Design review of a nanobody against SufA

The target is the protein SufA from Enterobacterales.

Target sequence: MPLEKSTTLPSDGAIWKGVTLTNRAAEYIQHLAARDPNIKGLQIDVKPSGCAGLSYSMNLVTTKSQDDLSFSHHGACVFVPLHAMPYIDGTEVDYVYVGLNQIFKFNNPRAQHACGCGESFGVE

Starting nanobody (VHH), numbered sequentially along the chain: QVQLVESGGGLVQAGASLRLSCAASGSISDDDIVLIGWYRQAPGKQRELVAAIIPIQRRSNYADSVKGRFTISRDRAKNMVYLQMNSLKPEDTAVYYCNFILYPDGSFTSSWGQGTQVTVSS

In silico complex, binder last:
Amino acid sequence: MPLEKSTTLPSDGAIWKGVTLTNRAAEYIQHLAARDPNIKGLQIDVKPSGCAGLSYSMNLVTTKSQDDLSFSHHGACVFVPLHAMPYIDGTEVDYVYVGLNQIFKFNNPRAQHACGCGESFGVE
Amino acid sequence: QVQLVESGGGLVQAGASLRLSCAASGSISDDDIVLIGWYRQAPGKQRELVAAIIPIQRRSNYADSVKGRFTISRDRAKNMVYLQMNSLKPEDTAVYYCNFILYPDGSFTSSWGQGTQVTVSS
Repeated sequence: MPLEKSTTLPSDGAIWKGVTLTNRAAEYIQHLAARDPNIKGLQIDVKPSGCAGLSYSMNLVTTKSQDDLSFSHHGACVFVPLHAMPYIDGTEVDYVYVGLNQIFKFNNPRAQHACGCGESFGVE
Repeated sequence: QVQLVESGGGLVQAGASLRLSCAASGSISDDDIVLIGWYRQAPGKQRELVAAIIPIQRRSNYADSVKGRFTISRDRAKNMVYLQMNSLKPEDTAVYYCNFILYPDGSFTSSWGQGTQVTVSS
């Protein structure tokens, strides 16, 4: 039976370190969510990439999927599917300039290589 | 698709031990395994992960509430996963579920069993 929501109280401890947000990332997520009151936050997932093995996938979501874990920082919510946690646990999500553009940056302690596509990574 | 059947639950006294078993049917390649986990759900509570084998991390992880008391293990030849539960407490009372997450062909799949009840009386 799949889970309907993330870990909640009472938690005696956590298997996961979790995913964190910088202030910049949280502010941008809140900005995106303000456009539609039904948006609950940003889901961060992984998907296959031919370049480095995996890439990050991001979607604004109106509901938390049953198996997603939930992380809140600086007033913004991020959801991560359970299957993605082994690959991205401990990641800090930032929002930075790359040239003239602003993009999410994933400071992922498990990432060994990033491909030139900017959102791909390999893991140990 | 993998099918999972949990067994080994029951009613025991506080301080007792139980070993839960999870029989997996179907073909499972070790290279495809993302996570093998034991979850529990007490009445009125959210389901929580209590023990996991995470191959990429090369170790088993445990919730703080069960560290030192619970041990997850796997018998690859028999397609079995076990949860050894020692020094059981009334707060361990829950339905226990086995879970496999696989990544065989570029898609994540998640399989769950029906659960087995563990009741620990004081």

All structures and binding outcomes here are computed predictions, and none has been measured.

The first design makes G106→R in the binder's CDR3, where the glycine only grazes target P48. The prediction flags this as having little effect on affinity. The arginine does settle against P48, so there appears to be room for a long side chain, but that contact brings no evident benefit. The starting design remains the best design so far.

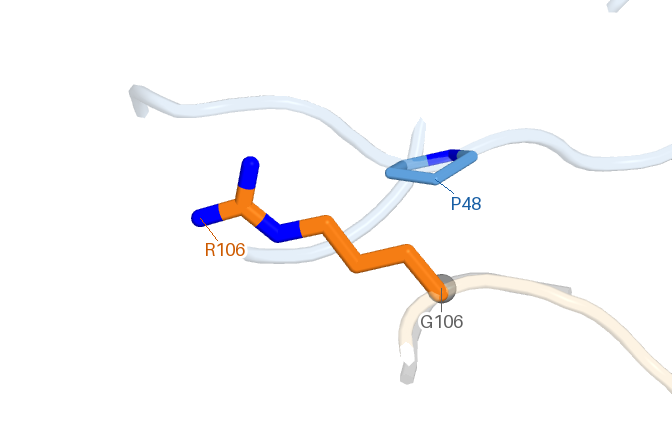
Binder G106→R beside target P48, with the old side chain in gray, the new one in orange and the target in blue. Throughout, dashed lines are the polar contacts of just the one model drawn; some don't hold up in repeat predictions, and the text doesn't count them.

Next comes I56→N in CDR2. The isoleucine lies against target P86, Y87, R110 and V123, and its backbone hydrogen-bonds to R110. The predicted consequence for complex formation is a loss. The variant has no reliable modelled pose, so its contacts are unknown. A polar amide is probably a poor replacement for a hydrocarbon against the proline, tyrosine and valine of this patch.

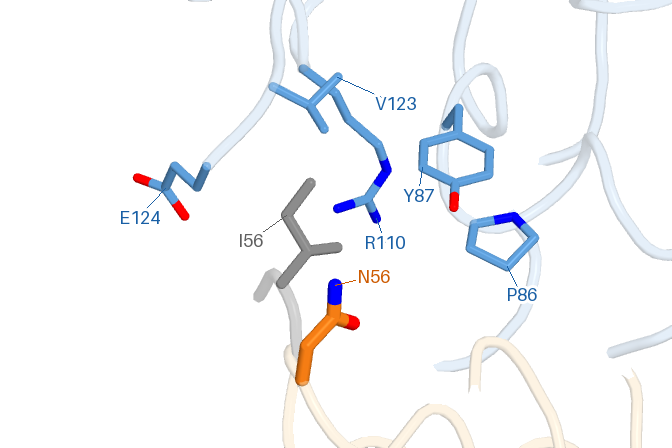
Binder I56→N with target P86, Y87, R110, V123 and E124.

I56→W replaces the same isoleucine, on the same target patch, with a large aromatic side chain. Here the substitution is predicted to lower binding sharply. The complex cannot be modelled with confidence. Tryptophan offers plenty of nonpolar surface, which suggests that the difficulty is its bulk or flat shape.

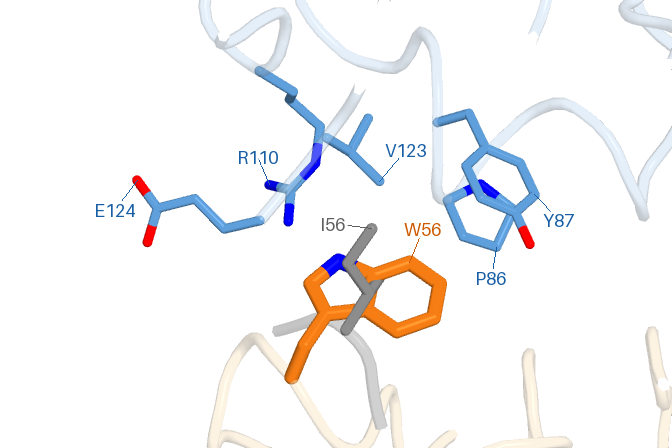
Binder I56→W with target P86, Y87, R110, V123 and E124.

The following design pairs I101→F with S110→L in CDR3. Binder I101 rests on target L82 and H83, while S110 has no lasting contact with the target. Predicted affinity after these substitutions stands far below that of the best design so far, and no dependable pose emerges. The phenyl ring may crowd the target helix that carries L82 and H83, although its effect cannot be separated from that of the new leucine.

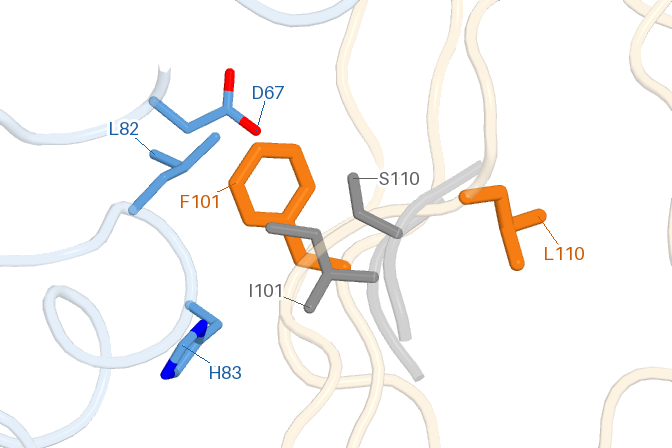
Binder I101→F and S110→L, laid onto the earlier design's pose, with target D67, L82 and H83.

F108→T exchanges a CDR3 ring that touches target V46, H83 and Y87 for a small polar side chain. One would expect this variant to bind much more weakly than the best design so far. Its placement on the target is uncertain. The phenylalanine may supply nonpolar bulk at the interface, help to shape its own loop, or both.

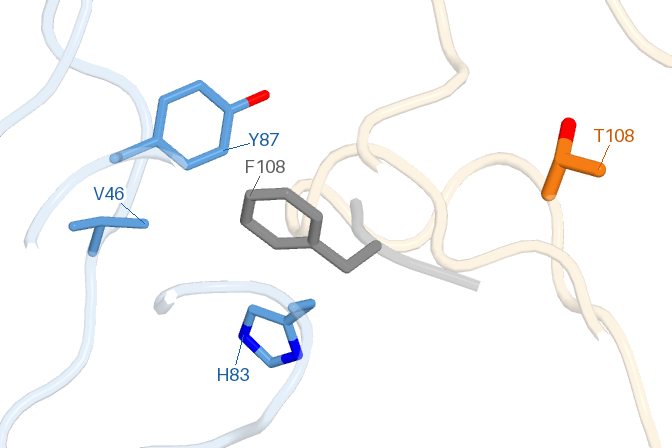
Binder F108→T, laid onto the earlier design's pose, with target V46, H83 and Y87.

Another design combines V34→A in CDR1 with I101→D in CDR3. The valine sits against target P86 and Y87, and the isoleucine against target L82 and H83. The predicted call is greatly reduced binding, with no trustworthy pose to inspect. Both substitutions take hydrocarbon away from the same helical stretch, and aspartate adds a charge that would be costly to bury. Either or both could be responsible.

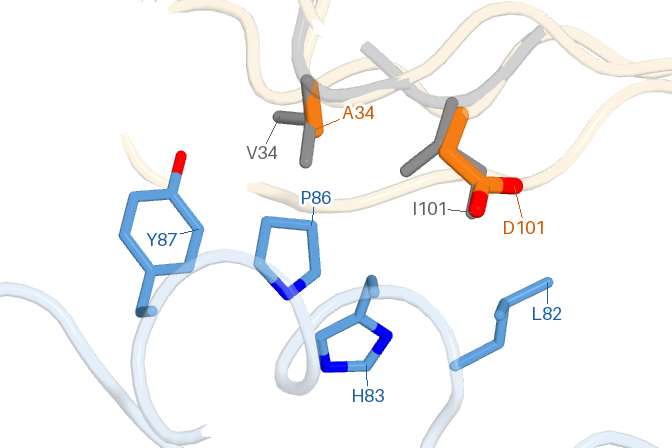
Binder V34→A and I101→D, laid onto the earlier design's pose, with target L82, H83, P86 and Y87.

L35→I in CDR1 comes together with Y103→A in CDR3. Beforehand, the leucine contacts target W16 and the tyrosine contacts target L54. The pair is flagged as roughly neutral for predicted affinity. Binder I35 keeps W16 and also reaches target L82 and P86, whereas A103 makes no persistent contact. The tyrosine may be dispensable, or the added packing at binder position 35 may offset its removal. Neither substitution is carried forward.

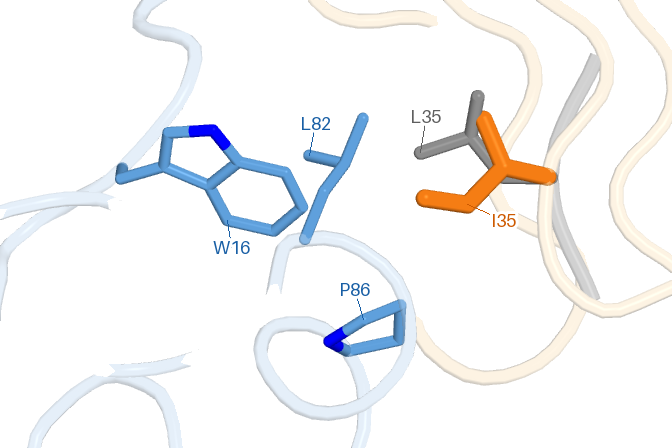
Binder L35→I with target W16, L82 and P86.

The next design makes I101→L and S110→N, changing the isoleucine on target L82 and H83 and the serine that has no steady partner. The computed consequence for complex formation is a large loss, and the binding geometry is left unresolved. Leucine matches isoleucine in size and hydrophobicity but branches farther from the backbone. Shape may therefore matter at binder position 101, though the asparagine could also contribute.

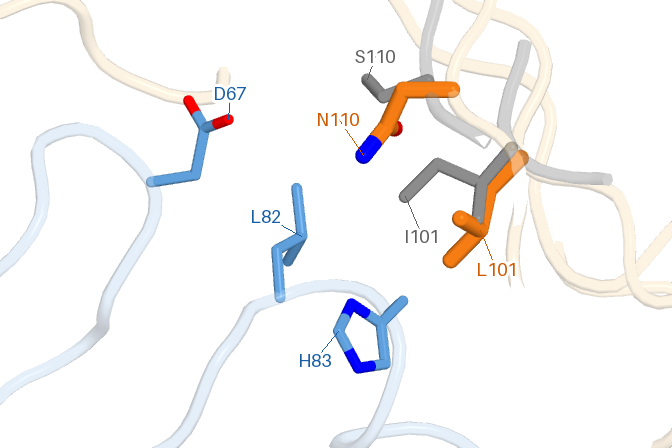
Binder I101→L and S110→N with target D67, L82 and H83.

G106→P puts a rigid residue in place of the flexible CDR3 glycine that brushes target P48. Here the substitution is predicted to keep binding about steady. The proline meets target H83, while binder F108 loses its contacts with target V46, H83 and Y87. This looks like a trade within the loop, and it suggests that F108 need not keep those particular partners. The proline is not retained.

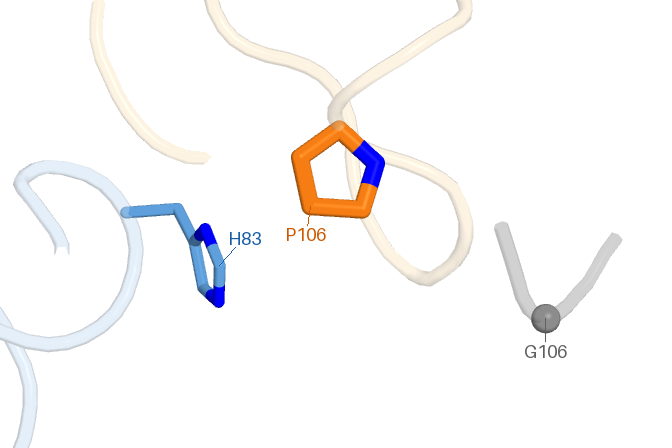
Binder G106→P with target H83, the old binder laid onto the new pose.

I56→L swaps in an isomer of the CDR2 isoleucine that lies on target P86, Y87, R110 and V123. Modelled affinity after the substitution stands far below that of the best design so far. No pose is firm enough to show new contacts. Since asparagine, tryptophan and leucine all fall short, the site seems to need isoleucine's particular shape as well as its nonpolar character. Branching close to the backbone might also help position the hydrogen bond to target R110.

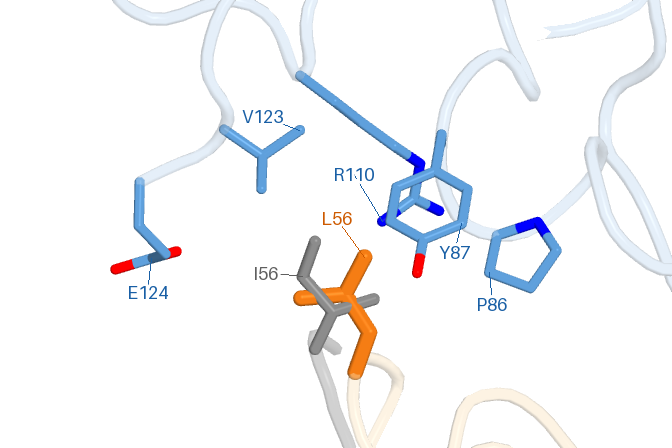
Binder I56→L with target P86, Y87, R110, V123 and E124.

I56→E and S110→K introduce opposite charges. The first replaces the isoleucine on the patch that includes target R110, and the second replaces the CDR3 serine with no regular target contact. One would expect this variant to bind far more weakly than the best design so far. Without a credible pose, there is no evidence that glutamate pairs with R110. Lost nonpolar packing would fit the other results at binder position 56, but the lysine's share is unknown.

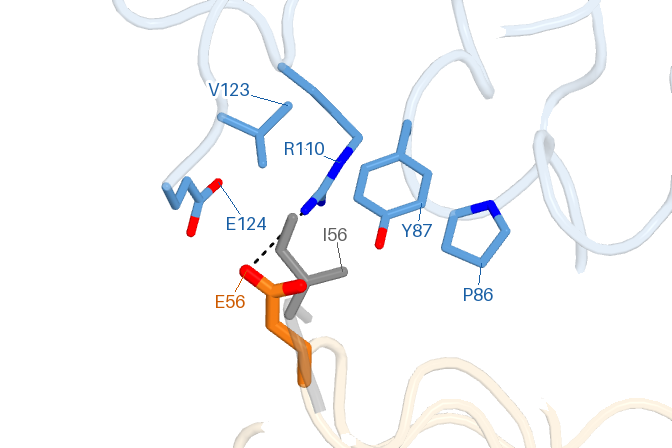
Binder I56→E with target P86, Y87, R110, V123 and E124.

I101→V, made alone, shortens the side chain on target L82 and H83 by one carbon while keeping its branching. The predicted call is a steep reduction in binding, and the variant cannot be placed reliably. This design isolates binder position 101 and suggests that the full reach of isoleucine is needed against the helix. The starting design is still the best design so far.

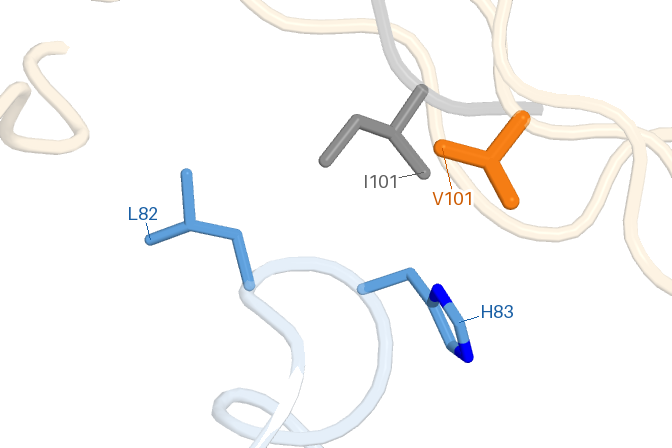
Binder I101→V with target L82 and H83.

N61→G removes a CDR2 side chain that leans on target I15. The prediction flags a large gain in affinity. The binder shifts its pose, and G61 lies lightly along target S11, G13, A14 and I15. Binder R59 gains salt bridges with target D12 and D89 and a hydrogen bond to the backbone of target I15, while binder D64 loses contact with target G13.

Because the glycine itself touches so little, the benefit is probably indirect. Removing the side chain, or freeing the backbone, may let CDR2 fit along the target's N-terminal loop and bring the arginine to its acidic partners. This becomes the best design so far, and N61→G is carried forward.

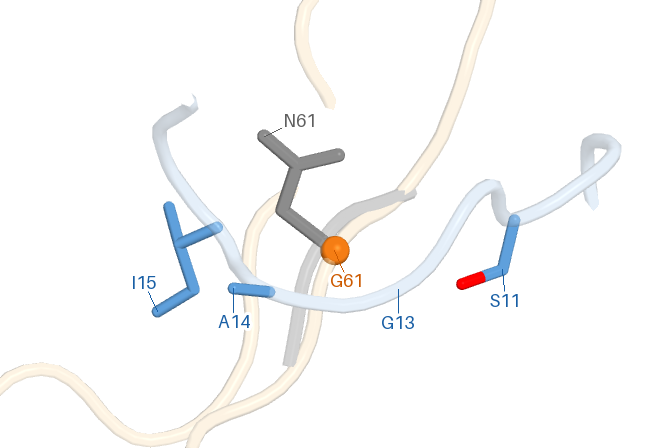
Binder N61→G with target S11, G13, A14 and I15, the old binder laid onto the new pose.

On that background, P104→K changes a CDR3 proline that has no stable contact with the target. The predicted consequence for complex formation is little or no difference. The lysine finds no partner either. Elsewhere, binder S60 loses its hydrogen bonds to target L9 and S11, binder D75 leaves target S6, and binder R59 comes near the like charge of target R110. These changes look unfavorable and do not explain the even result. The substitution is not kept.

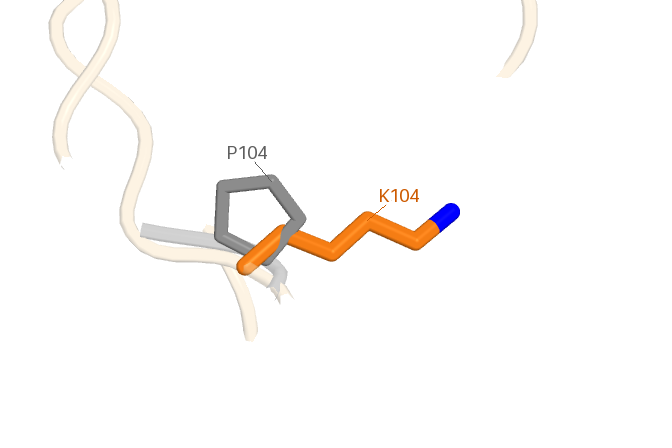
Binder P104→K, with no target residue close enough to be drawn.

I54→L in CDR2 is next paired with F108→P in CDR3. The isoleucine spans target W16 and P86, and the phenylalanine touches target V46, H83 and Y87. Here the substitutions are predicted to lower binding severely, leaving no convincing pose. Proline removes the ring and constrains the backbone, and a penalty for that would agree with F108→T. The altered branching at binder position 54 may also play a part.

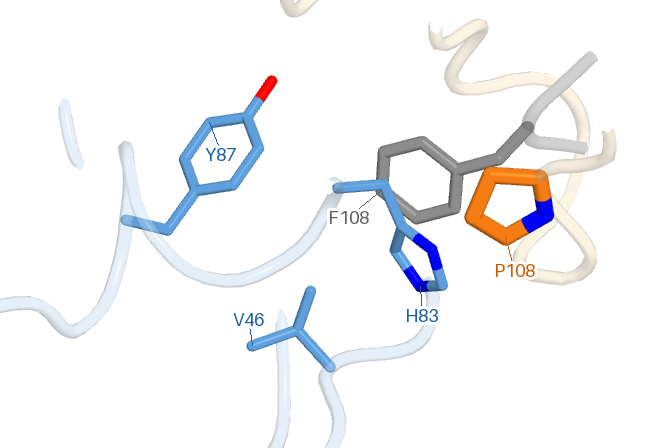
Binder F108→P with target V46, H83 and Y87.

I54→V and S60→G both trim CDR2. The isoleucine contacts target W16 and P86. The serine hydrogen-bonds to the backbone of target L9 and, through its own backbone, to target P10 and S11. Predicted affinity after the pair stands below that of the best design so far.

The valine keeps the isoleucine's partners, but G60 only skims target L9 and A14. Binder R59 loses its salt bridge to target D12, and binder D75 parts from target S6. New contacts appear, from binder L35 to target L82 and from binder I53 and Y62 to target L9, but apparently do not compensate. A looser hold on the N-terminal loop is a plausible cause, although the smaller valine cannot be ruled out.

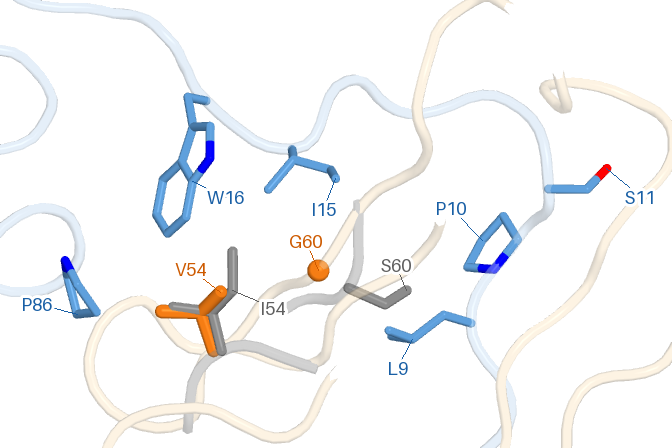
Binder I54→V and S60→G with target L9, P10, S11, I15, W16 and P86.

Y103→F and G106→L change the CDR3 tyrosine that rests on target L54 and the glycine that grazes target P48. One would expect this variant to bind more tightly than the best design so far. Binder F103 now lies on P48, while L106 packs against target V46 and H83 and makes a backbone hydrogen bond to H83. Binder F108 moves from target V46, H83 and Y87 to target D67 and L82, and binder L35 also gains L82.

The leucine seems to take over part of the surface that F108 covered while the ring finds another site, whereas with G106→P the ring gained no replacement contacts. Neither substitution is tested alone, so the credit belongs to the pair, and both are kept.

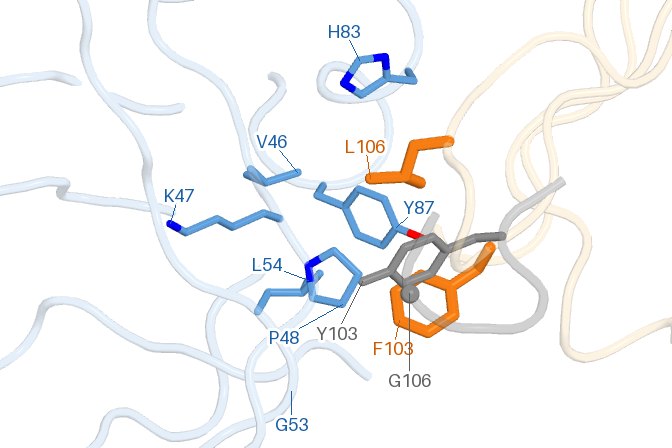
Binder Y103→F and G106→L with target V46, P48, L54, H83, Y87 and their neighbors.

The best design overall carries N61→G, Y103→F and G106→L. It is predicted to bind far better than the starting design, and its modelled interface has moderate confidence.

Final sequence: QVQLVESGGGLVQAGASLRLSCAASGSISDDDIVLIGWYRQAPGKQRELVAAIIPIQRRSGYADSVKGRFTISRDRAKNMVYLQMNSLKPEDTAVYYCNFILFPDLSFTSSWGQGTQVTVSS

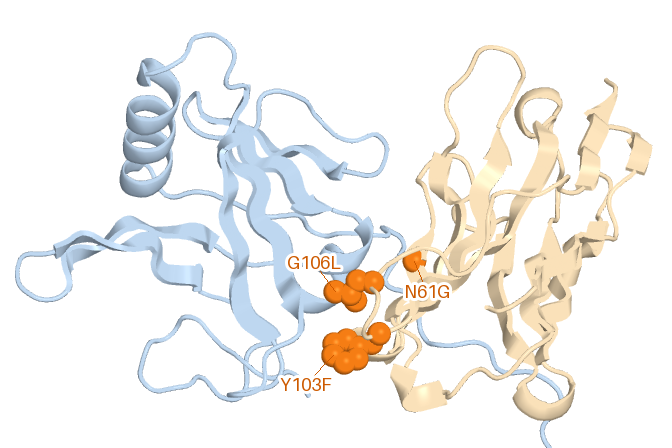
The whole final complex, with the target in pale blue, the binder in pale orange and the side chains that differ from the start as orange spheres.

The predictions favor a binder with closely fitted nonpolar side chains on target W16 and on the helical residues L82, H83, P86 and Y87. Binder V34, L35, I54, I56 and I101 supply much of this core. Isoleucine is favored at positions 56 and 101, where even I56→L or I101→V alone brings a large predicted loss. The evidence for V34 and I54 is weaker because they change only in pairs, and position 35 appears to accept isoleucine.

Along the target's N-terminal loop, the predictions favor glycine at binder position 61, with R59 placed to pair with target D12 and D89 and with S60 kept for its hydrogen bonds. In CDR3 they favor F103 and L106 together, covering target P48, V46 and H83, and a retained phenylalanine at position 108. They offer no reward for a positive charge at binder position 104 or 106. They argue against polar, charged, bulkier or reshaped replacements for the isoleucines at 56 and 101, against removing the ring at 108, and against trimming I54 and S60 together.